A valine on a short helical stretch, with a leucine on one side and an aspartate on the other, is the most distinctive residue of this site. It belongs to a DUF7344 domain-containing protein from Halobacteriales, and the binder facing it is an 87-residue minibinder. Every structure and effect described here is computed, and none comes from a binding measurement.

Target sequence: MSQKAWNVADGAVGTDALFEVLSRERRRYALYCLQRHRNPMTLPNLADEVALLERGERSLVDVPEEEVKSVYMDLYHSHVPKMADEGVVEYDQDEDAVRLTYEFTTLDLEEFV

Starting binder: MSREERIKRIEENIEEIAKAIDSDPAKALIYAIEATGLAAEVMGDPKYQGRKKKGERRLENSSLSTIKSFAKALKEELEKLIKEIKQ

Structure prediction before any mutation:
Amino acid sequence: MSQKAWNVADGAVGTDALFEVLSRERRRYALYCLQRHRNPMTLPNLADEVALLERGERSLVDVPEEEVKSVYMDLYHSHVPKMADEGVVEYDQDEDAVRLTYEFTTLDLEEFV
Amino acid sequence: MSREERIKRIEENIEEIAKAIDSDPAKALIYAIEATGLAAEVMGDPKYQGRKKKGERRLENSSLSTIKSFAKALKEELEKLIKEIKQ
Repeated sequence: MSQKAWNVADGAVGTDALFEVLSRERRRYALYCLQRHRNPMTLPNLADEVALLERGERSLVDVPEEEVKSVYMDLYHSHVPKMADEGVVEYDQDEDAVRLTYEFTTLDLEEFV
Repeated sequence: MSREERIKRIEENIEEIAKAIDSDPAKALIYAIEATGLAAEVMGDPKYQGRKKKGERRLENSSLSTIKSFAKALKEELEKLIKEIKQ
């Protein structure tokens, strides 16, 4: 439980910024998907996966499409910009894709989702 | 069409999805939508009609990458169904 050995990774993301980024559940789901599923990921596909995790459904085919759309808009307008400003991800406008650029070496994102 | 004929057609469509998924995701989704409609007839469970309608909306309104993802998800659910039926 007392795991105190954690690092600020190369790229200068401070501890406070990292905890601020991780303070929102949707951001934690998005980062988990990039780390564990596929990096980079198109924002529409990321929205699919985040909506799936938030709903707790077993399959994307059962997630309401309006919720996927809502997640996409929230990621696009709020969370991706915030995570990019803090240096945790990069956003590619041409591909509409998000790439995780911060390496979580001492934090286990699985425990935060 | 008989139950057995519907099941056989679902299996055939699963194969066609696999063939098309990388080169023509829209075609893969069309096969997946058809097979899901057949699954609705076989099972009588309204969830299959819901999945079919979502697939149709994706075909009309989504990027190729999300069309591909949904076709894969439908294929996985159809494969599970076939496995359950054959046990």

In the starting model, the binder's helix 3 supplies positive charge. R51 lies against target V61 and forms a salt bridge with target D62, K54 hydrogen-bonds to the backbone of those residues, and R58 pairs with target D48 and E65. From helix 4, F70 covers target L60 and V61, L74 meets V61, E77 rests against target S59, and T66 against target P44. All mutations are in the binder.

The first mutant, T66A, is predicted to stabilize the complex. Alanine only grazes target P44 and N45, yet its neighbours gain: binder S65 now rests on target T42 and hydrogen-bonds to it, and binder S69 hydrogen-bonds to target D48. Removing the branched threonine probably lets this part of helix 4 settle against the target. T66A is carried forward as the best design so far.

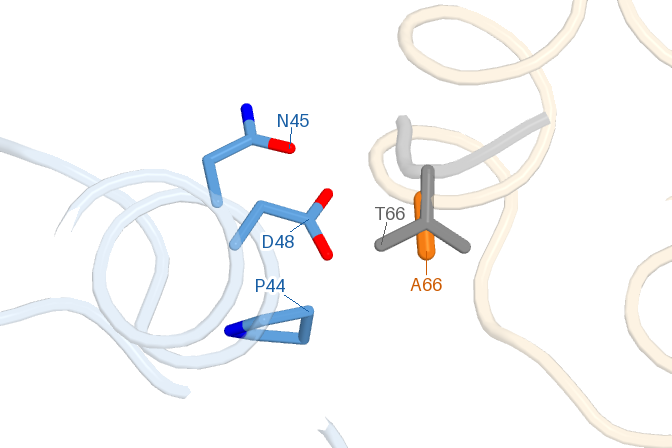
T66A beside target P44, N45 and D48, with the old side chain in gray, the new one in orange and target residues in blue. Throughout, dashed lines are the polar contacts of just the one model drawn; the text goes by what most predictions agree on, which may be fewer bonds.

With R51W, the modelled interface deteriorates sharply. Tryptophan still lies against target V61 and hydrogen-bonds to its backbone, but the salt bridge to D62 is gone and the binder shifts. Binder K54 gains a salt bridge to target E65 while losing its bond to the V61 backbone, and binder R58 loses target D48. The bulky ring seems to disturb the neighbouring polar contacts, and new ones do not compensate.

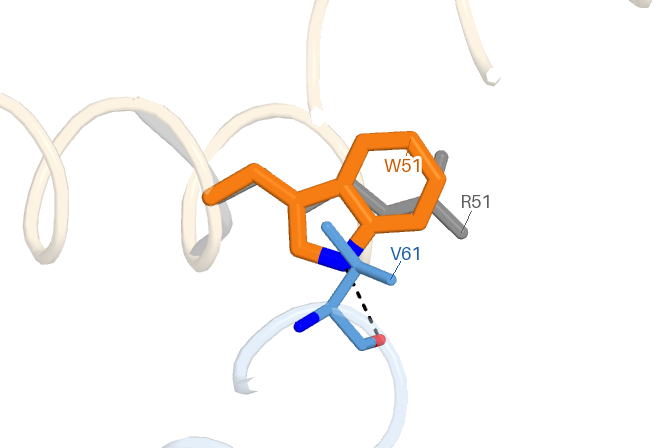
R51W and target V61, with the old binder laid onto the new pose.

K54E ranks far lower than the best design so far. The lysine in that design hydrogen-bonds to the backbone of target V61 and V63 and runs along E65. Glutamate cannot donate to backbone carbonyls, and it brings negative charge to an acidic patch, which may be why the mutant has no reliable placement on the target.

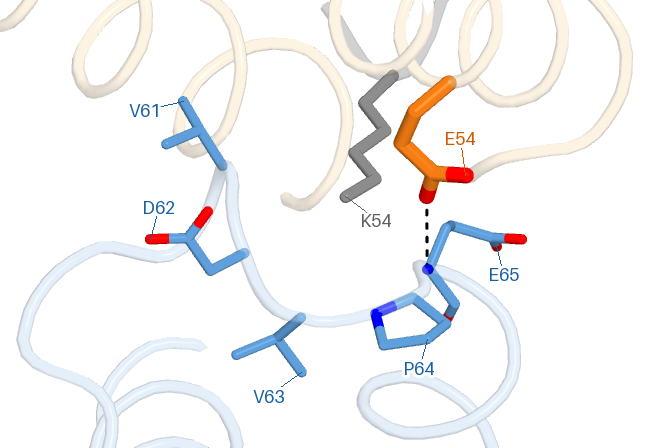
K54E with target V61, D62, V63, P64 and E65.

F70A is predicted to be strongly deleterious. The phenylalanine ring covers target L60 and V61, and a methyl group cannot replace that surface. No convincing complex emerges, suggesting that burying this hydrophobic pair helps hold the binder in place.

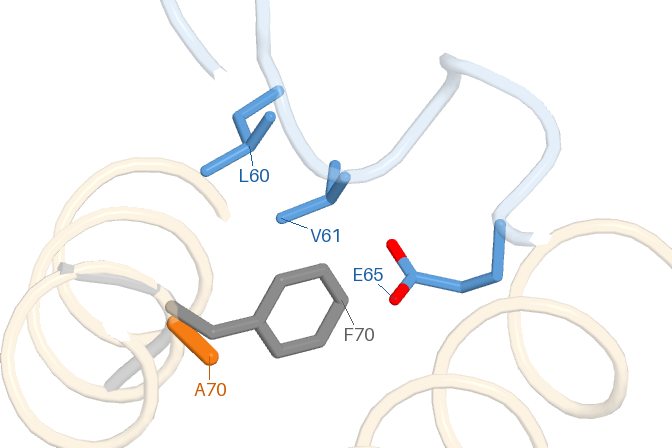
F70A laid onto the earlier design's pose, with target L60, V61 and E65.

R58Y is expected to hurt badly. Arginine bridges target D48 and E65 and lies along the latter, whereas tyrosine has no charge to offer either carboxylate. The binder's position becomes uncertain.

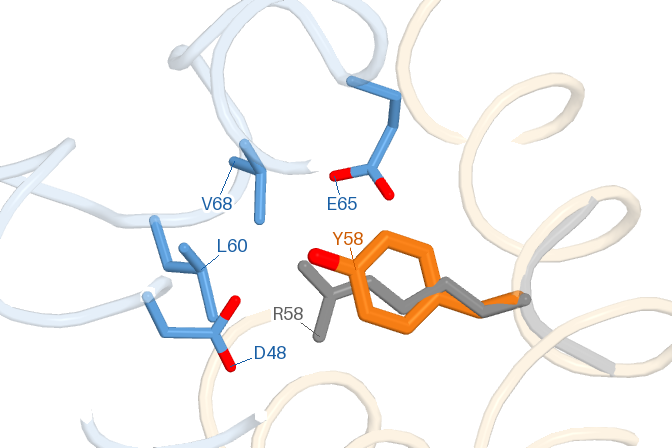
R58Y laid onto the earlier design's pose, with target D48, L60, E65 and V68.

For S65Y, the prediction is a large destabilization, with no dependable binding mode. The binder's serine sits against target T42 and hydrogen-bonds to it. Tyrosine also has a hydroxyl, but carries it at the far end of a ring that probably cannot fit so close to the target.

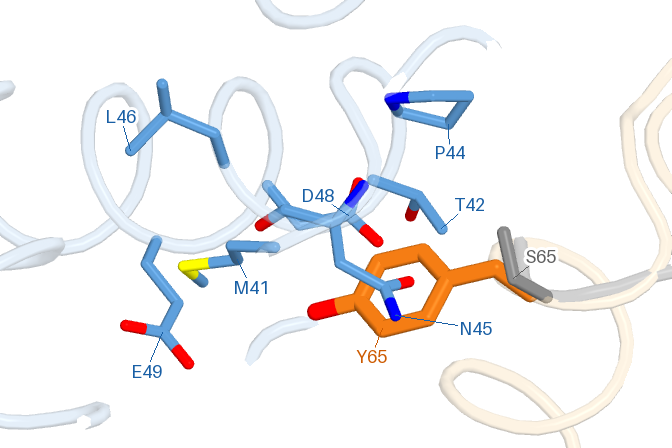
S65Y laid onto the earlier design's pose, with target M41, T42, P44, N45, L46, D48 and E49.

K54M ranks much lower, and its placement is unresolved. Methionine keeps a long, flexible chain that could lie along target E65, but lacks the ammonium group that bonds to the V61 and V63 backbone. Read alongside K54E, this suggests that avoiding repulsion is not enough and that the lysine's charged, hydrogen-bonding tip matters.

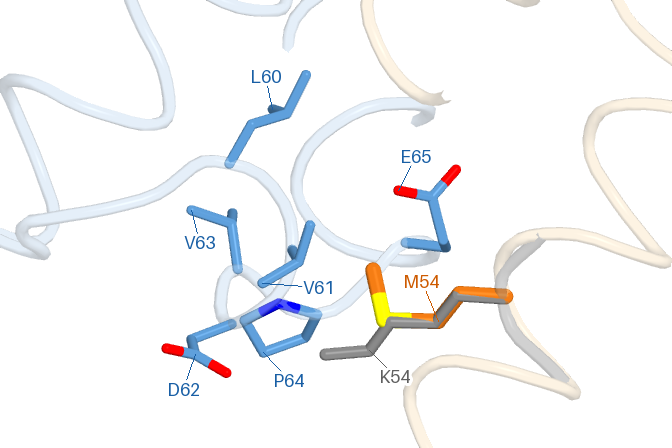
K54M laid onto the earlier design's pose, with target L60, V61, D62, V63, P64 and E65.

L74V is predicted to destabilize the complex severely. Leucine reaches target V61, while the valine mutant cannot be docked with any certainty. Both residues are hydrophobic, so the likely difference is shape: valine is shorter, and its branching next to the backbone is less comfortable in a helix.

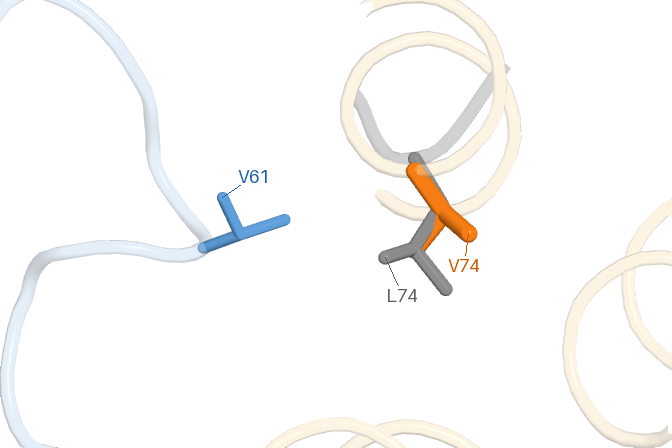
L74V and target V61.

The modelled interface deteriorates greatly with R58F, leaving no well-defined pose. Phenylalanine offers a flat surface but cannot form the arginine's salt bridges to target D48 and E65. As with tyrosine, an aromatic ring appears to be a poor partner for these acids.

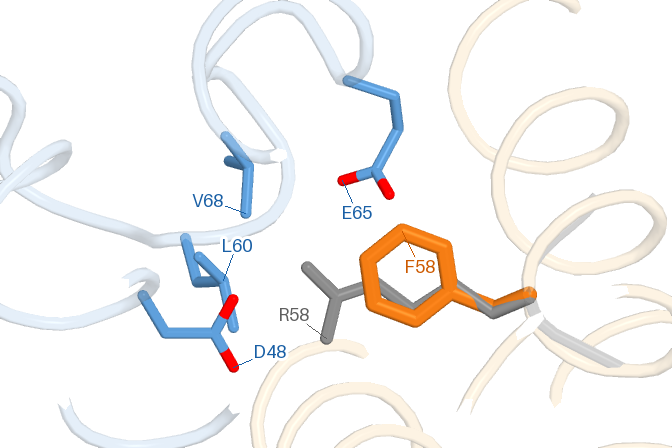
R58F laid onto the earlier design's pose, with target D48, L60, E65 and V68.

R58E also ranks far lower. Reversing the charge would put a carboxylate between target D48 and E65, turning attraction into repulsion, and no settled arrangement is found. Since the neutral rings fare badly too, losing the positive charge may be damaging enough by itself.

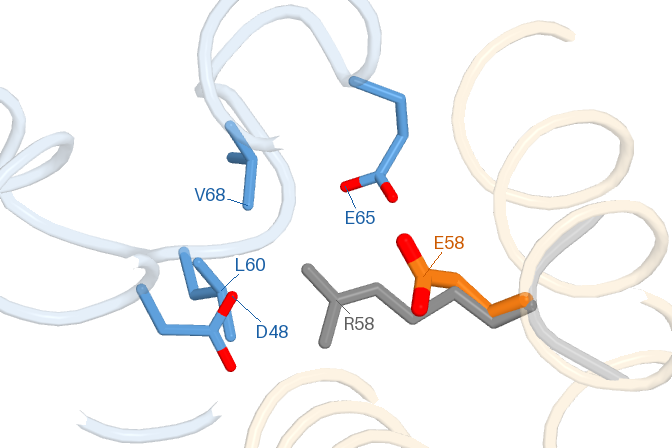
R58E laid onto the earlier design's pose, with target D48, L60, E65 and V68.

E77L is expected to hurt a great deal, and the binder no longer docks reliably. The glutamate rests against target S59 without a salt bridge or hydrogen bond, so its contacts do not explain an effect this large. A polar side chain may simply suit the edge of the site better.

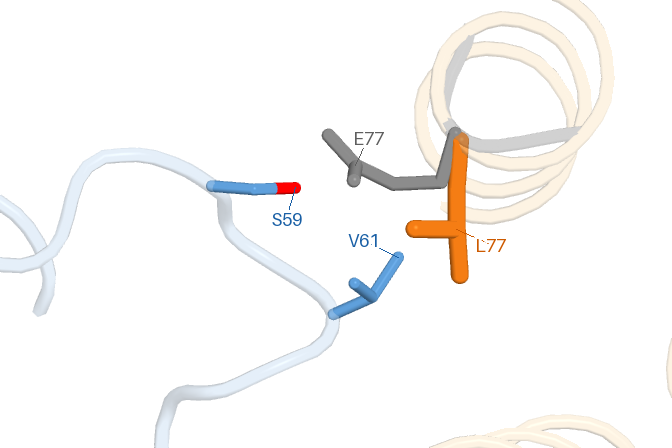
E77L laid onto the earlier design's pose, with target S59 and V61.

A73Y is predicted to be highly deleterious. The alanine only brushes target S59, L60 and V61, which could look like room to fill. The mutant yields no trustworthy complex, however, so the gap is probably too shallow for a ring.

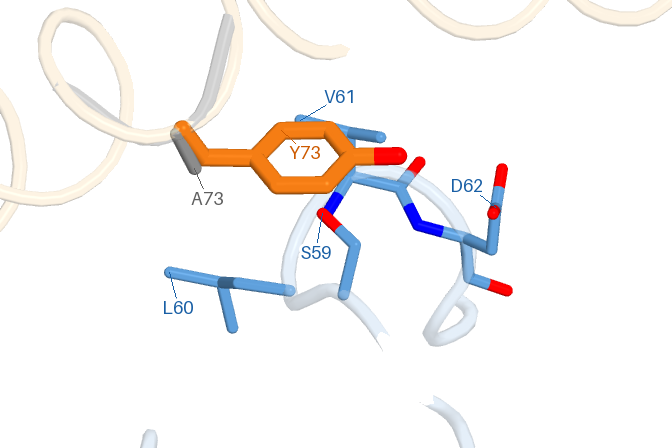
A73Y laid onto the earlier design's pose, with target S59, L60, V61 and D62.

With S69N, the modelled interface improves. Asparagine keeps the serine's hydrogen bond to target D48 and also lies against target N45, while binder A73 now makes firmer contact with target L60. The slightly longer polar side chain seems to fill space without giving up its partner. This mutation is kept, making T66A+S69N the best design so far.

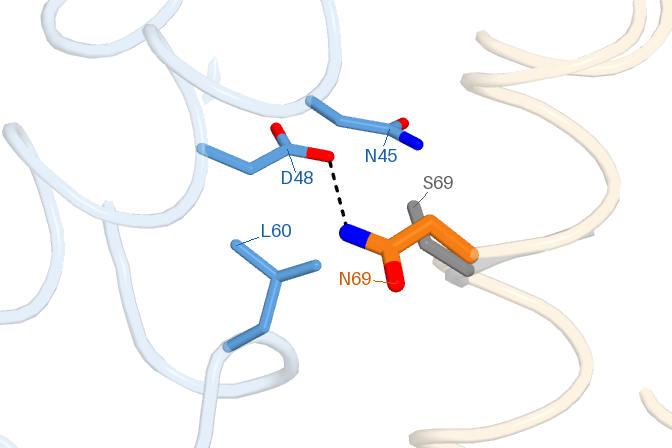
S69N with target N45, D48 and L60.

A20V is predicted to be neutral. The position is in the binder's helix 1, where neither alanine nor valine makes lasting contact with the target, so little change is unsurprising. The mutation is not carried forward.

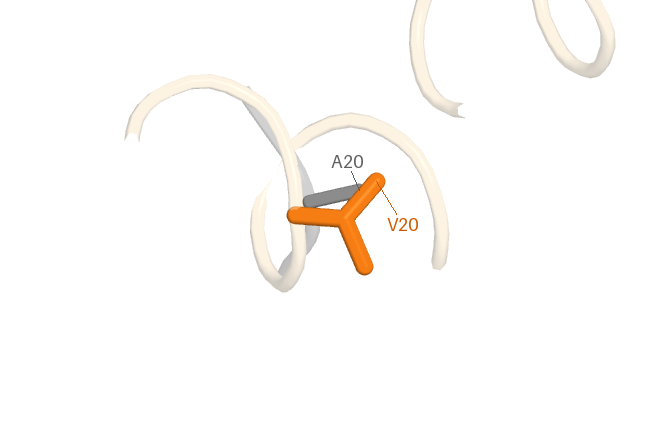
A20V, with no target residue close enough to be drawn.

R57L ranks far below the best design so far. In that design, this helix 3 arginine forms a salt bridge with target E66, while also sitting near the like charge of target K69. Leucine would remove both interactions and put a hydrophobic group beside a charged surface, and the mutant's position is left in doubt.

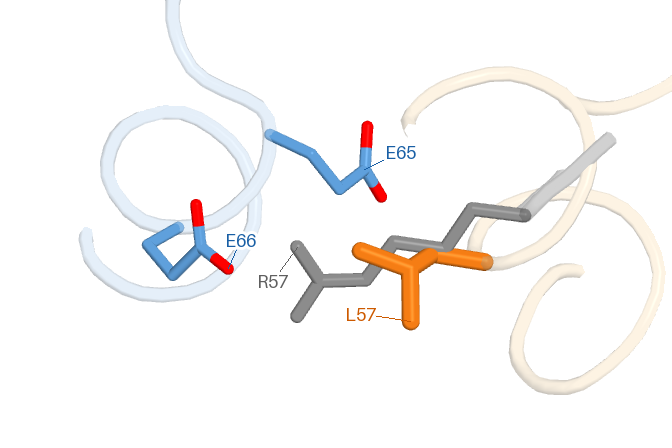
R57L with target E65 and E66.

R58Y, now made on the T66A+S69N background, is again predicted to be strongly destabilizing. Tyrosine gives up the salt bridges to target D48 and E65, and no credible pose results. The extra helix 4 contacts apparently cannot cover that loss.

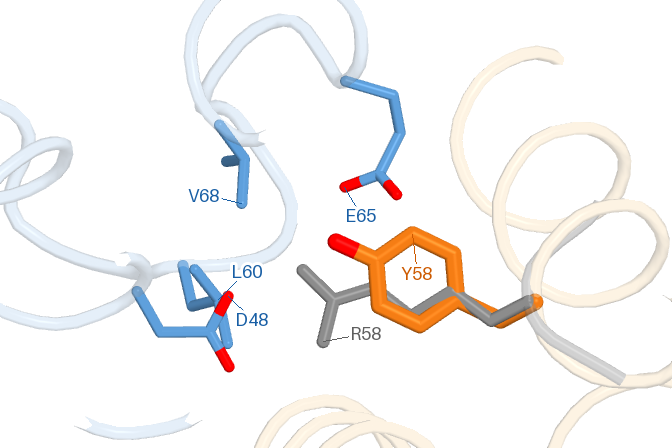
R58Y laid onto the earlier design's pose, with target D48, L60, E65 and V68.

R57N ranks about level with the best design so far and is not adopted. Asparagine loses the salt bridge to target E66 and just skims E65, but it also removes the positive charge near target K69, so the effects may cancel. Since leucine removes the same charge, the lost salt bridge alone cannot account for R57L. The position more likely needs polarity than charge.

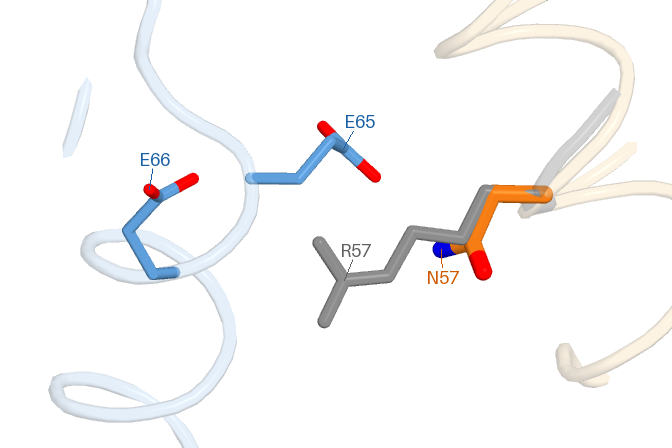
R57N with target E65 and E66.

R58L is expected to hurt severely, with the binder again lacking a clear placement. Leucine might mimic the arginine's aliphatic stem against target E65, but it cannot pair with E65 or D48. Aromatic, acidic and aliphatic replacements all rank far lower here, which points to the positively charged head as the essential part.

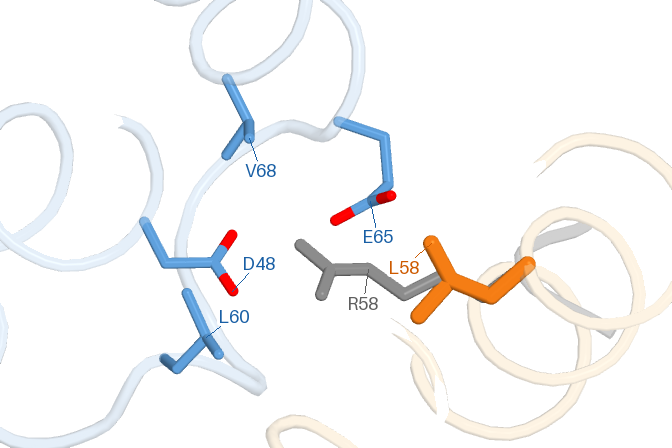
R58L laid onto the earlier design's pose, with target D48, L60, E65 and V68.

The best design overall is T66A+S69N, which ranks far higher than the start and has a confidently predicted interface.

Final binder: MSREERIKRIEENIEEIAKAIDSDPAKALIYAIEATGLAAEVMGDPKYQGRKKKGERRLENSSLSAIKNFAKALKEELEKLIKEIKQ

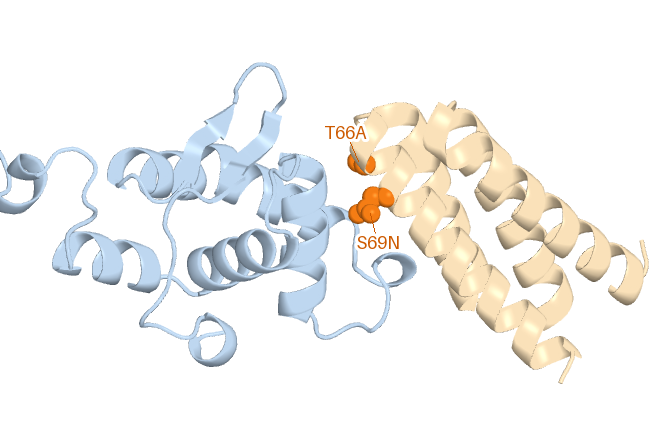
The whole final complex, with the target in pale blue, the binder in pale orange and the side chains that differ from the start as orange spheres.

For this target, the predictions favor a binder that covers L60 and V61 with hydrophobic side chains and meets the surrounding acids with positive charge. On the binder, that means a large ring at F70 and the full reach of leucine at L74. Helix 3 should keep R58 between target D48 and E65, K54 on the backbone of target V61 and V63, and R51 paired with target D62. Binder position 57 accepts arginine or asparagine, and binder E77 is best left in place beside target S59.

Where helix 4 comes close to the target, the models prefer modest side chains: serine at binder position 65 for target T42, alanine at 66 near target P44, asparagine at 69 for target N45 and D48, and alanine at 73 against target L60. The changes they disfavor are bulky rings at binder positions 51, 65 and 73, smaller residues at 70 and 74, loss or reversal of charge at 54 and 58, and leucine in place of the polar residues at 57 and 77.